# Nanobody substitutions against the Emilbogenvirinae head-to-tail stopper

The site on the Emilbogenvirinae head-to-tail stopper posed a problem of mixed chemistry. Nonpolar and acidic side chains lay close together across a helical segment and a nearby strand, so a binder had to cover greasy surface without stranding charges away from water. All structures and binding outcomes here were computed from a predictive model, and none was measured.

Target sequence, possibly a single domain: MTDIAPLDSAPVFARTSTVTTVTVEVSGVPDITGSFHSKPIRPDRAKLVYHEAGTWRNNPVVSIEVSGPQVRKDGSESKNRSTFTVWHNRVEPWMLDMIEAVRPSTHPKTDDEGIG

Starting binder, a 119-residue nanobody: QVQLVESGGGLVQAGGSLRLSCGASGTYFDDGHMGWYRQASGKQRELVASIFRHGIKLYADSVKGRFTISRDNAKNTVYLQMNSLKPEDTAVYYCKAGMYDGGGREAYWGQGTQVTVSS

Predicted complex (target, then binder):
């Protein structure tokens, strides 16, 4: 069952090619510094969102939001959290592996689609 | 040849807990990924949770907050702790090692272990 609530106009089938969201817990990755090096975060969550608005490297469009506590200069964690949106020109290698693992690996064409 | 040995499946009551284990035997090229996928009757196989060498974890929306994937790096073994189980979690659960297939790398799948959650 792949019922995606916000899918509109799919009369016979439900596909994961619509807007889908996967939340991941993250540990063991380096702190991420924003473009302006102002307040790094220690990532503990990431959210991958598939968008149809564009295509990136032959995959469905992926928007990555990375979040975690802000990290002070002395290495301690703040009570405040930040979320960064990561664009394709700033994706780090571990993020690419994450995208691939979430990618609809079977991109299956259902038997119904093969009939139609 | 790499073989994945899954264990820990079985019958459990709704609300209960179960822990799956998957150990890799043999020589395994380390691209850092191990994961759990599941296939319910009549459905396609889908990602449940993944973990990489750096401890990055992925979870499907349907299991977030209830399932936890973890890894014993010394034993190249991955675990899936399943709490607050629901009947809709009933499926065959497959372990996968490796993510990319090609370029001298291969992804390996286990035989699967049945998890059945009854009311």
């Amino acid at each position: 069952m792949t019922d995606i609530a916000p899918l509109d106009s799919a009369p016979v089938f439900a596909r994961t090619s619509t807007v889908t969201t996967v939340t991941v817990e993250v540990s063991g990755v380096p702190d991420i510094t924003g473009s302006f090096h102002s307040k790094p975060i220690r990532p503990d969550r990431a959210k991958l969102v598939y968008h149809e608005a564009g295509t990136w490297r032959n995959n469905p469009v992926v928007s990555i939001e990375v979040s975690g506590p802000q990290v002070r200069k002395d290495g301690s964690e703040s009570k405040n959290r930040s979320t960064f949106t990561v664009w394709h020109n700033r994706v780090e290698p571990w993020m690419l592996d994450m995208i691939e693992a979430v990618r609809p690996s079977t991109h299956p064409k259902t038997d119904d689609e093969g009939i139609g | 040849q790499v073989q994945l040995v899954e264990s820990g499946g079985g019958l459990v009551q709704a609300g209960g807990s179960l822990r799956l284990s998957c150990g890799a035997s043999g020589t395994y090229f380390d691209d850092g990924h191990m994961g759990w996928y599941r296939q319910a009757s009549g459905k396609q196989r889908e990602l449940v949770a993944s973990i990489f060498r750096h401890g990055i974890k992925l979870y499907a929306d349907s299991v977030k907050g209830r399932f936890t994937i973890s890894r014993d790096n010394a034993k190249n073994t991955v675990y899936l702790q399943m709490n607050s189980l629901k009947p809709e979690d009933t499926a065959v659960y497959y372990c996968k090692a490796g993510m990319y297939d090609g370029g001298g790398r291969e992804a390996y799948w286990g035989q699967g272990t049945q998890v059945t959650v009854s009311s």

Residues were numbered sequentially along each chain, without an antibody numbering scheme. Each variant was made from the best design so far, called the parent, and compared with it.

## CDR2 beside the target strand

The first substitution was L58T, at a CDR2 leucine that rested against target V24 and M98. The binder bearing it was predicted to stick less well than the parent, and it could not be placed reliably on the target. Threonine is shorter and partly polar, so it probably covered those nonpolar side chains poorly.

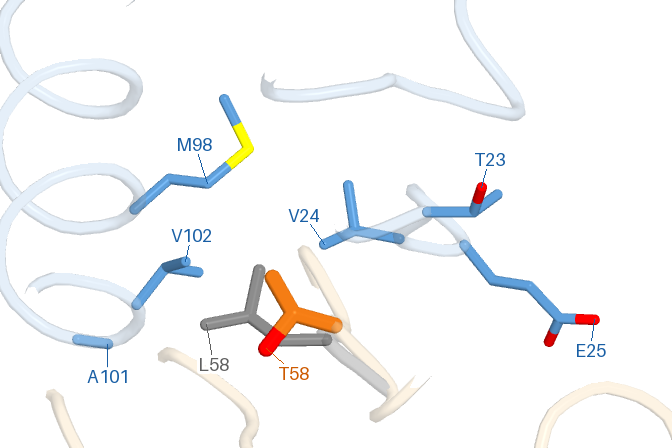
L58T is laid onto the earlier pose near target V24 and M98, with the old side chain gray, the new one orange and target residues blue. Each close-up shows one of several predicted models, with close polar atoms joined by dashes; a bond that most other predictions lack is treated as absent in the text.

K57W replaced a CDR2 lysine that only grazed target E25, V26 and S27. Predicted affinity stood above the parent's, and this variant became the parent. The pose shifted, and W57 lay against target S27 and formed a backbone-to-backbone hydrogen bond with it. Any residue but proline offers the same backbone groups, so the indole may have helped by settling CDR2 against the strand.

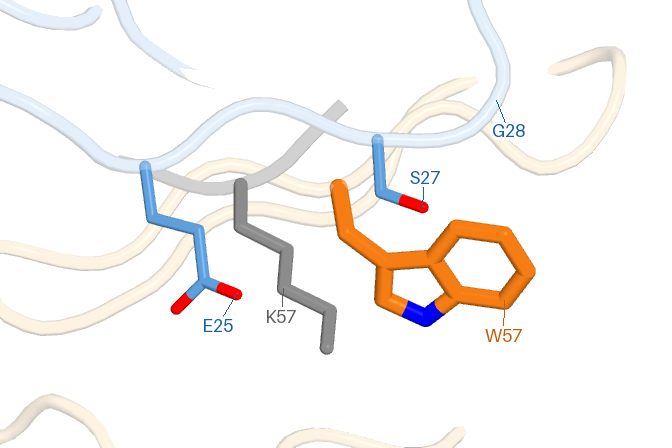
K57W is shown with target E25, S27 and G28.

## CDR3 and CDR2 opposite the helix

G98L added a side chain at a CDR3 glycine that had no lasting contact with the target. The variant was a weaker predicted binder than the parent and had no dependable pose. Glycine allows backbone angles that leucine disfavors, and the loop may have needed that freedom.

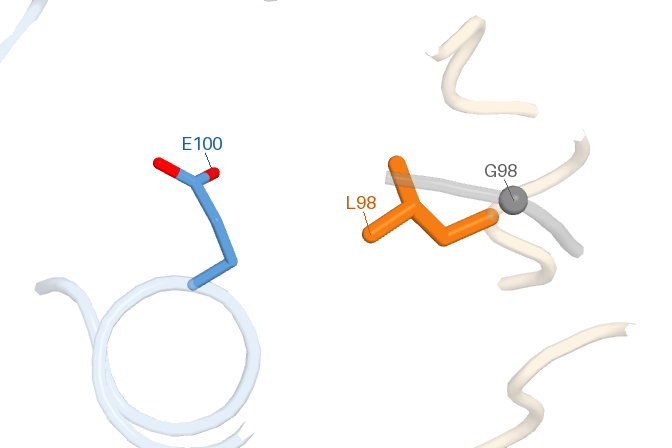
G98L is shown with target E100.

Next door, M99Y changed a methionine that lay against target D97 and E100. This binder was expected to stick far less well than the parent, and no convincing complex emerged. A rigid ring may not have fitted where the flexible methionine had.

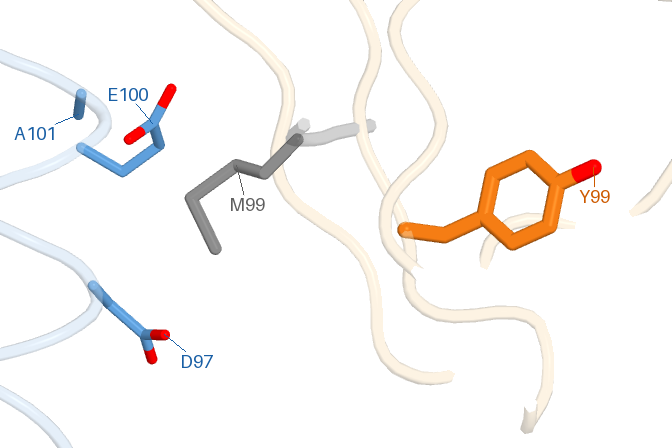
M99Y is laid onto the earlier pose near target D97, E100 and A101.

S50N enlarged a CDR2 serine that just reached target A101. Computed affinity fell far below the parent's, and the binding position was uncertain. There was possibly too little room for an amide this close to the helix.

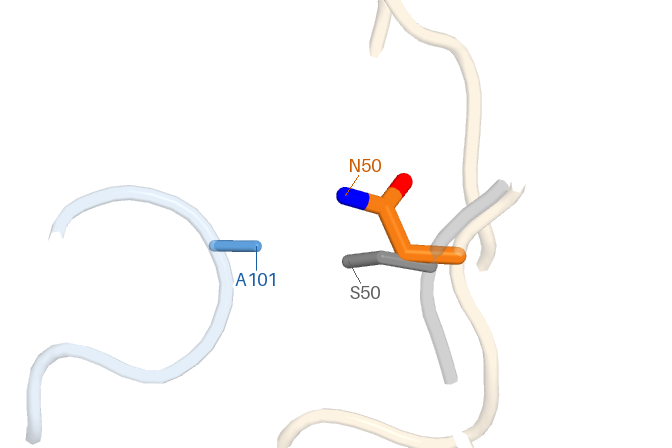
S50N is shown with target A101.

F52L replaced a CDR2 phenylalanine that sat against target D97 and A101. The variant was a far stronger predicted binder and became the parent, carrying K57W with it. L52 contacted target D97 and M98. Binder Y37 gained packing on target A101 and binder I56 on target W94, while W57 lost its packing on S27. The smaller, still nonpolar side chain seemed to let neighboring residues close in on the helix.

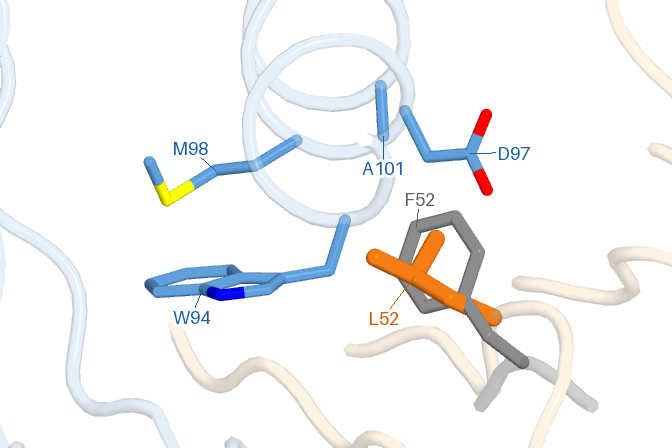
F52L is shown with target W94, D97, M98 and A101.

G98L was tried again on this parent, where the glycine still made no consistent target contact. The binder was predicted to stick less well than the parent. L98 only brushed target E100, apparently too little to repay any strain on the loop.

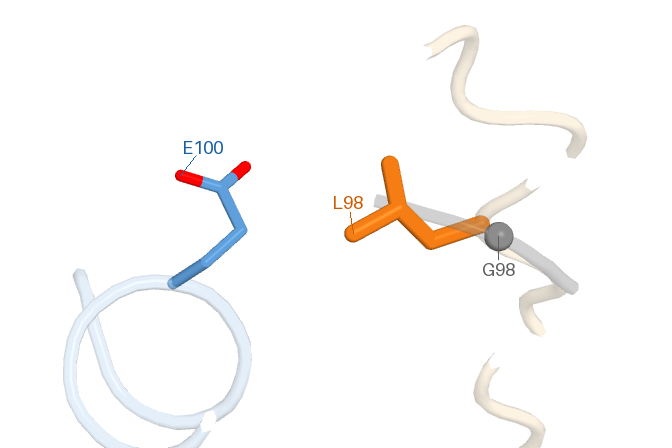
G98L is shown near target E100, with the old binder laid onto the new pose.

L52F+Y108L restored the phenylalanine where leucine touched target D97 and M98, and changed a CDR3 tyrosine that had no regular contact. Modelled affinity stood far below the parent's. The pose moved, F52 touched only D97, and L108 stayed off the target. Binder R53 lost its salt bridge to D97, I56 exchanged target W94 for G28, and W57 regained packing on S27. This agreed with the earlier preference for leucine at 52, although Y108L could have contributed.

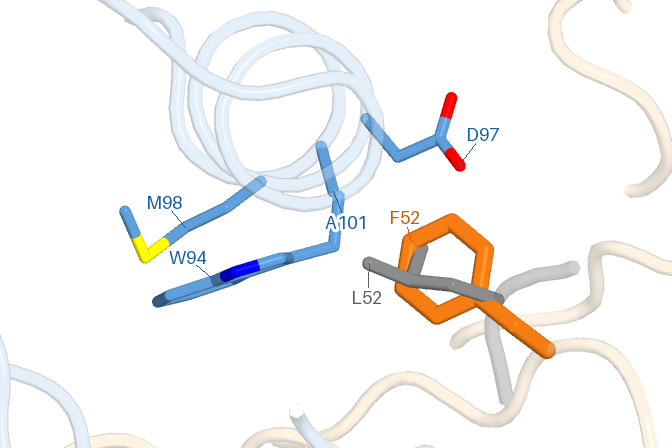
L52F is shown with target W94, D97, M98 and A101.

S50D put a carboxylate in place of the serine that skimmed target A101. The variant was a weaker predicted binder than the parent. D50 touched A101 just as lightly, so the contacts did not explain the loss. Together with S50N, it suggested that a larger polar group was hard to accommodate here.

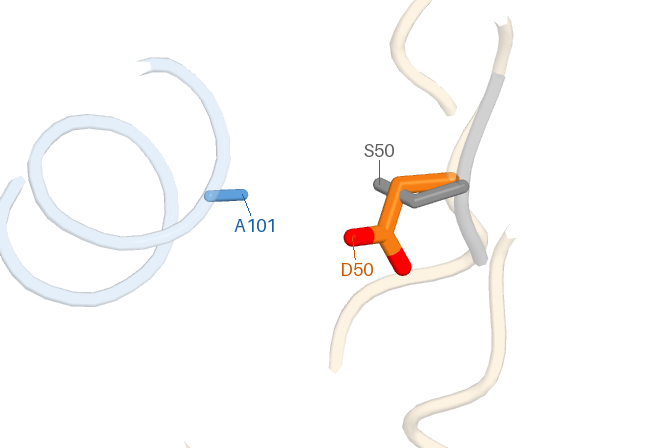
S50D is shown with target A101.

## The strand edge and the CDR3 flank

W57L+L58K changed both the tryptophan whose backbone bonded to target S27 and the leucine that now lay on target V26 and M98. This binder was predicted to stick far less well than the parent and could not be positioned with confidence. Lysine would bring a charge to a nonpolar patch, but its effect could not be separated from the loss of the indole.

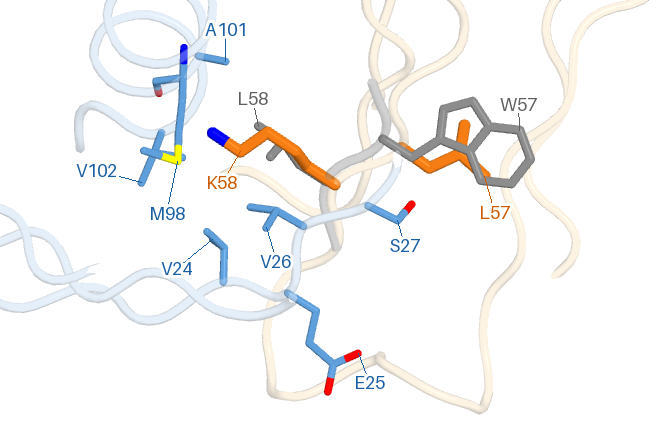
W57L+L58K is laid onto the earlier pose near target V24, V26, S27 and M98.

R105Y replaced a CDR3 arginine that had no stable contact with the target. Predicted affinity stood about level with the parent's, and the parent was kept. Y105 lay against target E100. Binder H33 gained packing on target A101 and L52 on target W94, and R53 formed a hydrogen bond to the backbone of target P93. Binder D61 lost its contact with target T23. The added contacts did not by themselves bring a better prediction.

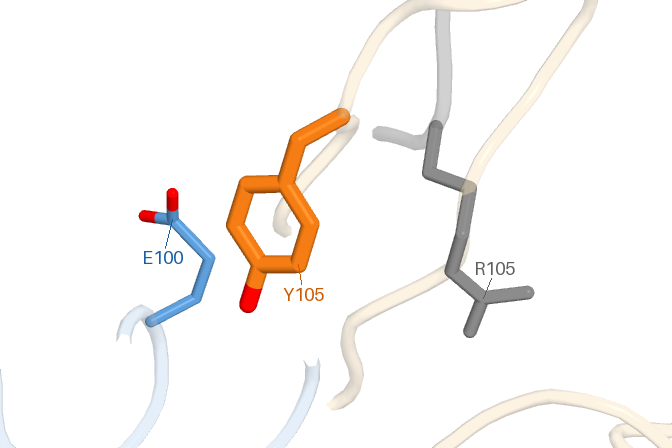
R105Y is shown near target E100, with the old binder laid onto the new pose.

L58R put arginine in place of the leucine on target V26 and M98. The variant was a far weaker predicted binder than the parent, with no trustworthy pose. This time position 58 had changed alone, which supported the inference that a long, charged side chain did not suit this nonpolar patch.

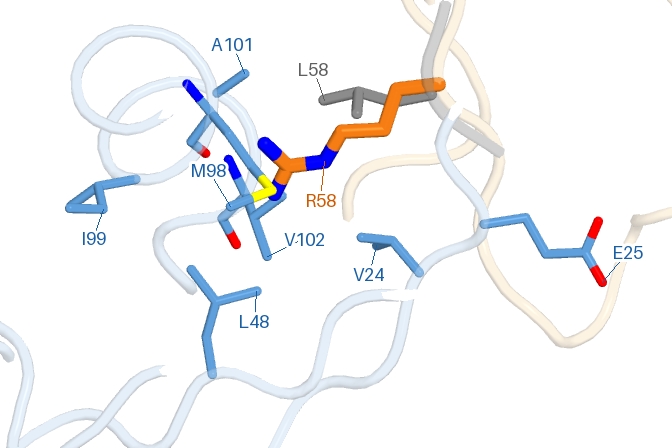
L58R is laid onto the earlier pose near target V24, M98 and V102.

L58I+R105Y exchanged that same leucine for its isomer and again replaced the arginine that made no steady contact. The binder was predicted to stick better than the parent, and both substitutions were carried forward. In a shifted pose, I58 reached target V24 as well as V26 and M98. Y105 lay on E100, and the gains and loss elsewhere matched those of R105Y alone.

Since R105Y alone had been neutral, the improvement pointed to I58, either by itself or in concert with Y105. Isoleucine favors strand conformations and keeps leucine's nonpolar bulk, which the similarly branched threonine lacked.

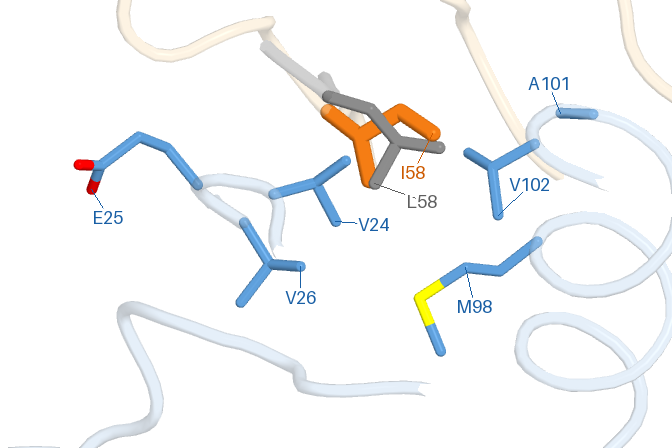
L58I is shown with target V24, V26 and M98.

## CDR1 and the neighboring loops

G32R+M99S changed a CDR1 glycine that grazed target D97 and the CDR3 methionine, which by then had no persistent contact. Computed affinity stood below the parent's. Neither new side chain engaged the target. Binder H54 lost its packing on target P93, and binder Y100 lost its hydrogen bond to D97. New packing of Y100 on target L96 and of binder L47 on target V102 apparently did not compensate.

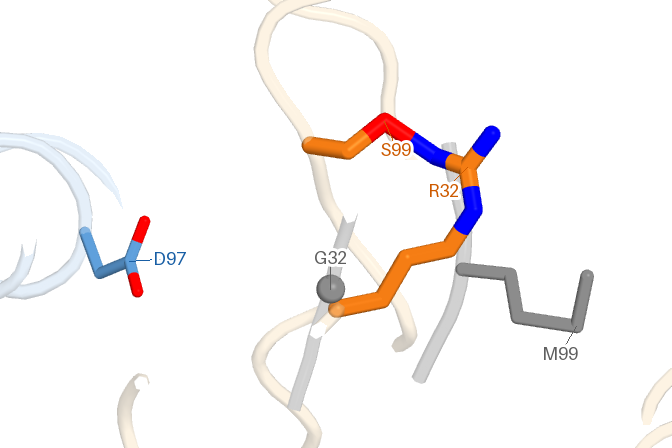
G32R+M99S is shown with target D97.

G32R was then made alone, at the same glycine beside target D97. This variant was also a weaker predicted binder than the parent. R32 formed no salt bridge, H54 and Y100 lost the same contacts, and Y100 again leaned on target L96. G32R was thus enough to cause a loss without M99S, perhaps by disturbing the adjacent loops.

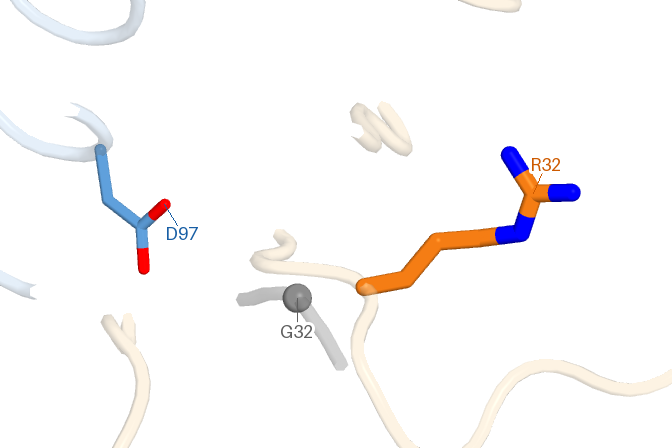
G32R is shown with target D97.

H33F+L52F replaced a CDR1 histidine on target D97 and A101, along with the leucine on target W94, D97 and M98. The binder was expected to stick far less well than the parent. F33 added target E100 to its contacts, and F52 traded W94 for A101. Binder K96 gained a salt bridge to E100, and Y105 gained packing on target L96 and a hydrogen bond to D97.

However, binder R53 lost its hydrogen bond to the P93 backbone, as well as its packing and backbone hydrogen bond with D97. The rings may have displaced R53. That fitted the earlier results with phenylalanine at 52, but left the role of H33F unresolved.

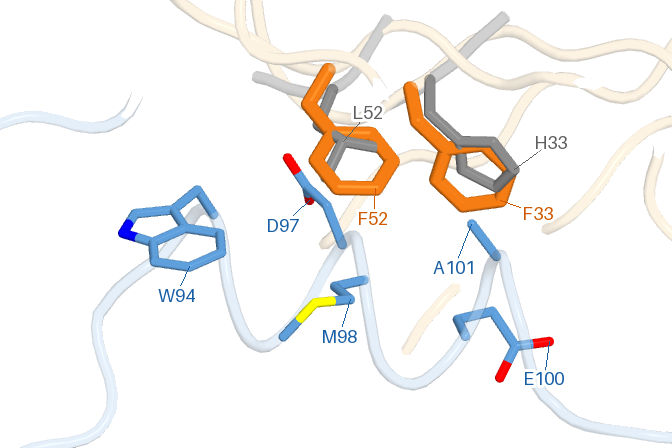
H33F+L52F is shown with target W94, D97, M98, E100 and A101.

G98L was made on this parent too, with the glycine still clear of the target. Predicted affinity fell far below the parent's. L98 now pressed against target E100, but binder H33 lost A101, L52 lost W94, and R53 lost its bond to the P93 backbone. Leucine had fared poorly here on every parent tried, suggesting that glycine helped CDR3 keep a shape compatible with the rest of the interface.

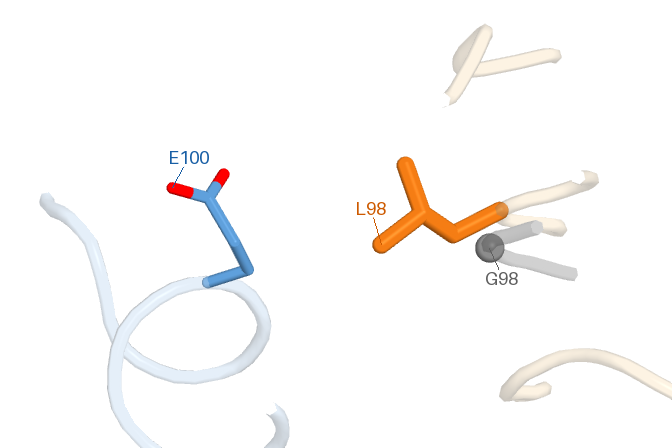
G98L is shown with target E100.

I56E introduced a charge at a CDR2 isoleucine that covered target V29 and W94. The variant was a weaker predicted binder than the parent. E56 still touched both and added target G28. Binder R53 lost its bond to the P93 backbone, H54 lost P93, and I58 lost target M98. A carboxylate probably sat poorly against valine and tryptophan, loosening nearby CDR2 contacts.

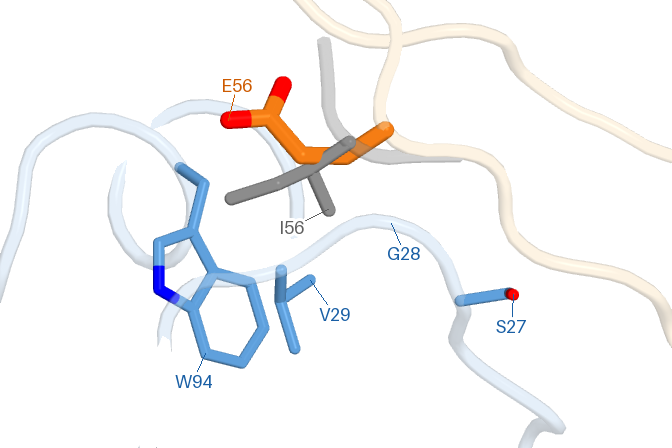
I56E is shown with target S27, G28, V29 and W94.

## What the target wants from a binder

The best design carried F52L+K57W+L58I+R105Y. It was predicted to bind far better than the starting nanobody, although its modelled interface was only moderately confident.

Final sequence: QVQLVESGGGLVQAGGSLRLSCGASGTYFDDGHMGWYRQASGKQRELVASILRHGIWIYADSVKGRFTISRDNAKNTVYLQMNSLKPEDTAVYYCKAGMYDGGGYEAYWGQGTQVTVSS

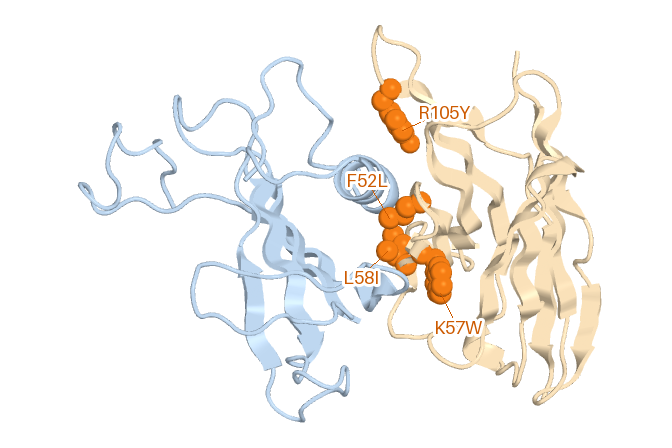
The whole final complex is shown with the target pale blue, the binder pale orange and the side chains that differ from the start as orange spheres.

The predictions favored an interface carried mainly by CDR2, with aliphatic side chains on the nonpolar surface. Binder L52 covered target W94, D97 and M98, I56 covered V29 and W94, and I58 covered V24, V26 and M98. Tryptophan was preferred over lysine at 57, where it lay on target S27 and G28. The backbones of binder W57 and Y59 bonded to target S27 and E25 along the strand.

Polar partners surrounded this core. Binder R53 formed a salt bridge with target D97 and a hydrogen bond to the P93 backbone, while binder D61 and K64 paired with target R45 and E25. Binder Y37, K96 and Y100 bonded to the backbones of target A101, E100 and L96, respectively. None of these binder residues was substituted, so their importance was inferred from the modelled contacts. Tyrosine at 105 was compatible with the interface but brought no predicted gain alone.

The predictions argued against charge at binder positions 56 and 58, threonine at 58, phenylalanine at 52 and tyrosine at 99. They also favored keeping S50, G32 and G98 small, since every larger replacement tried there lowered predicted binding, even though these residues had little or no contact with the target.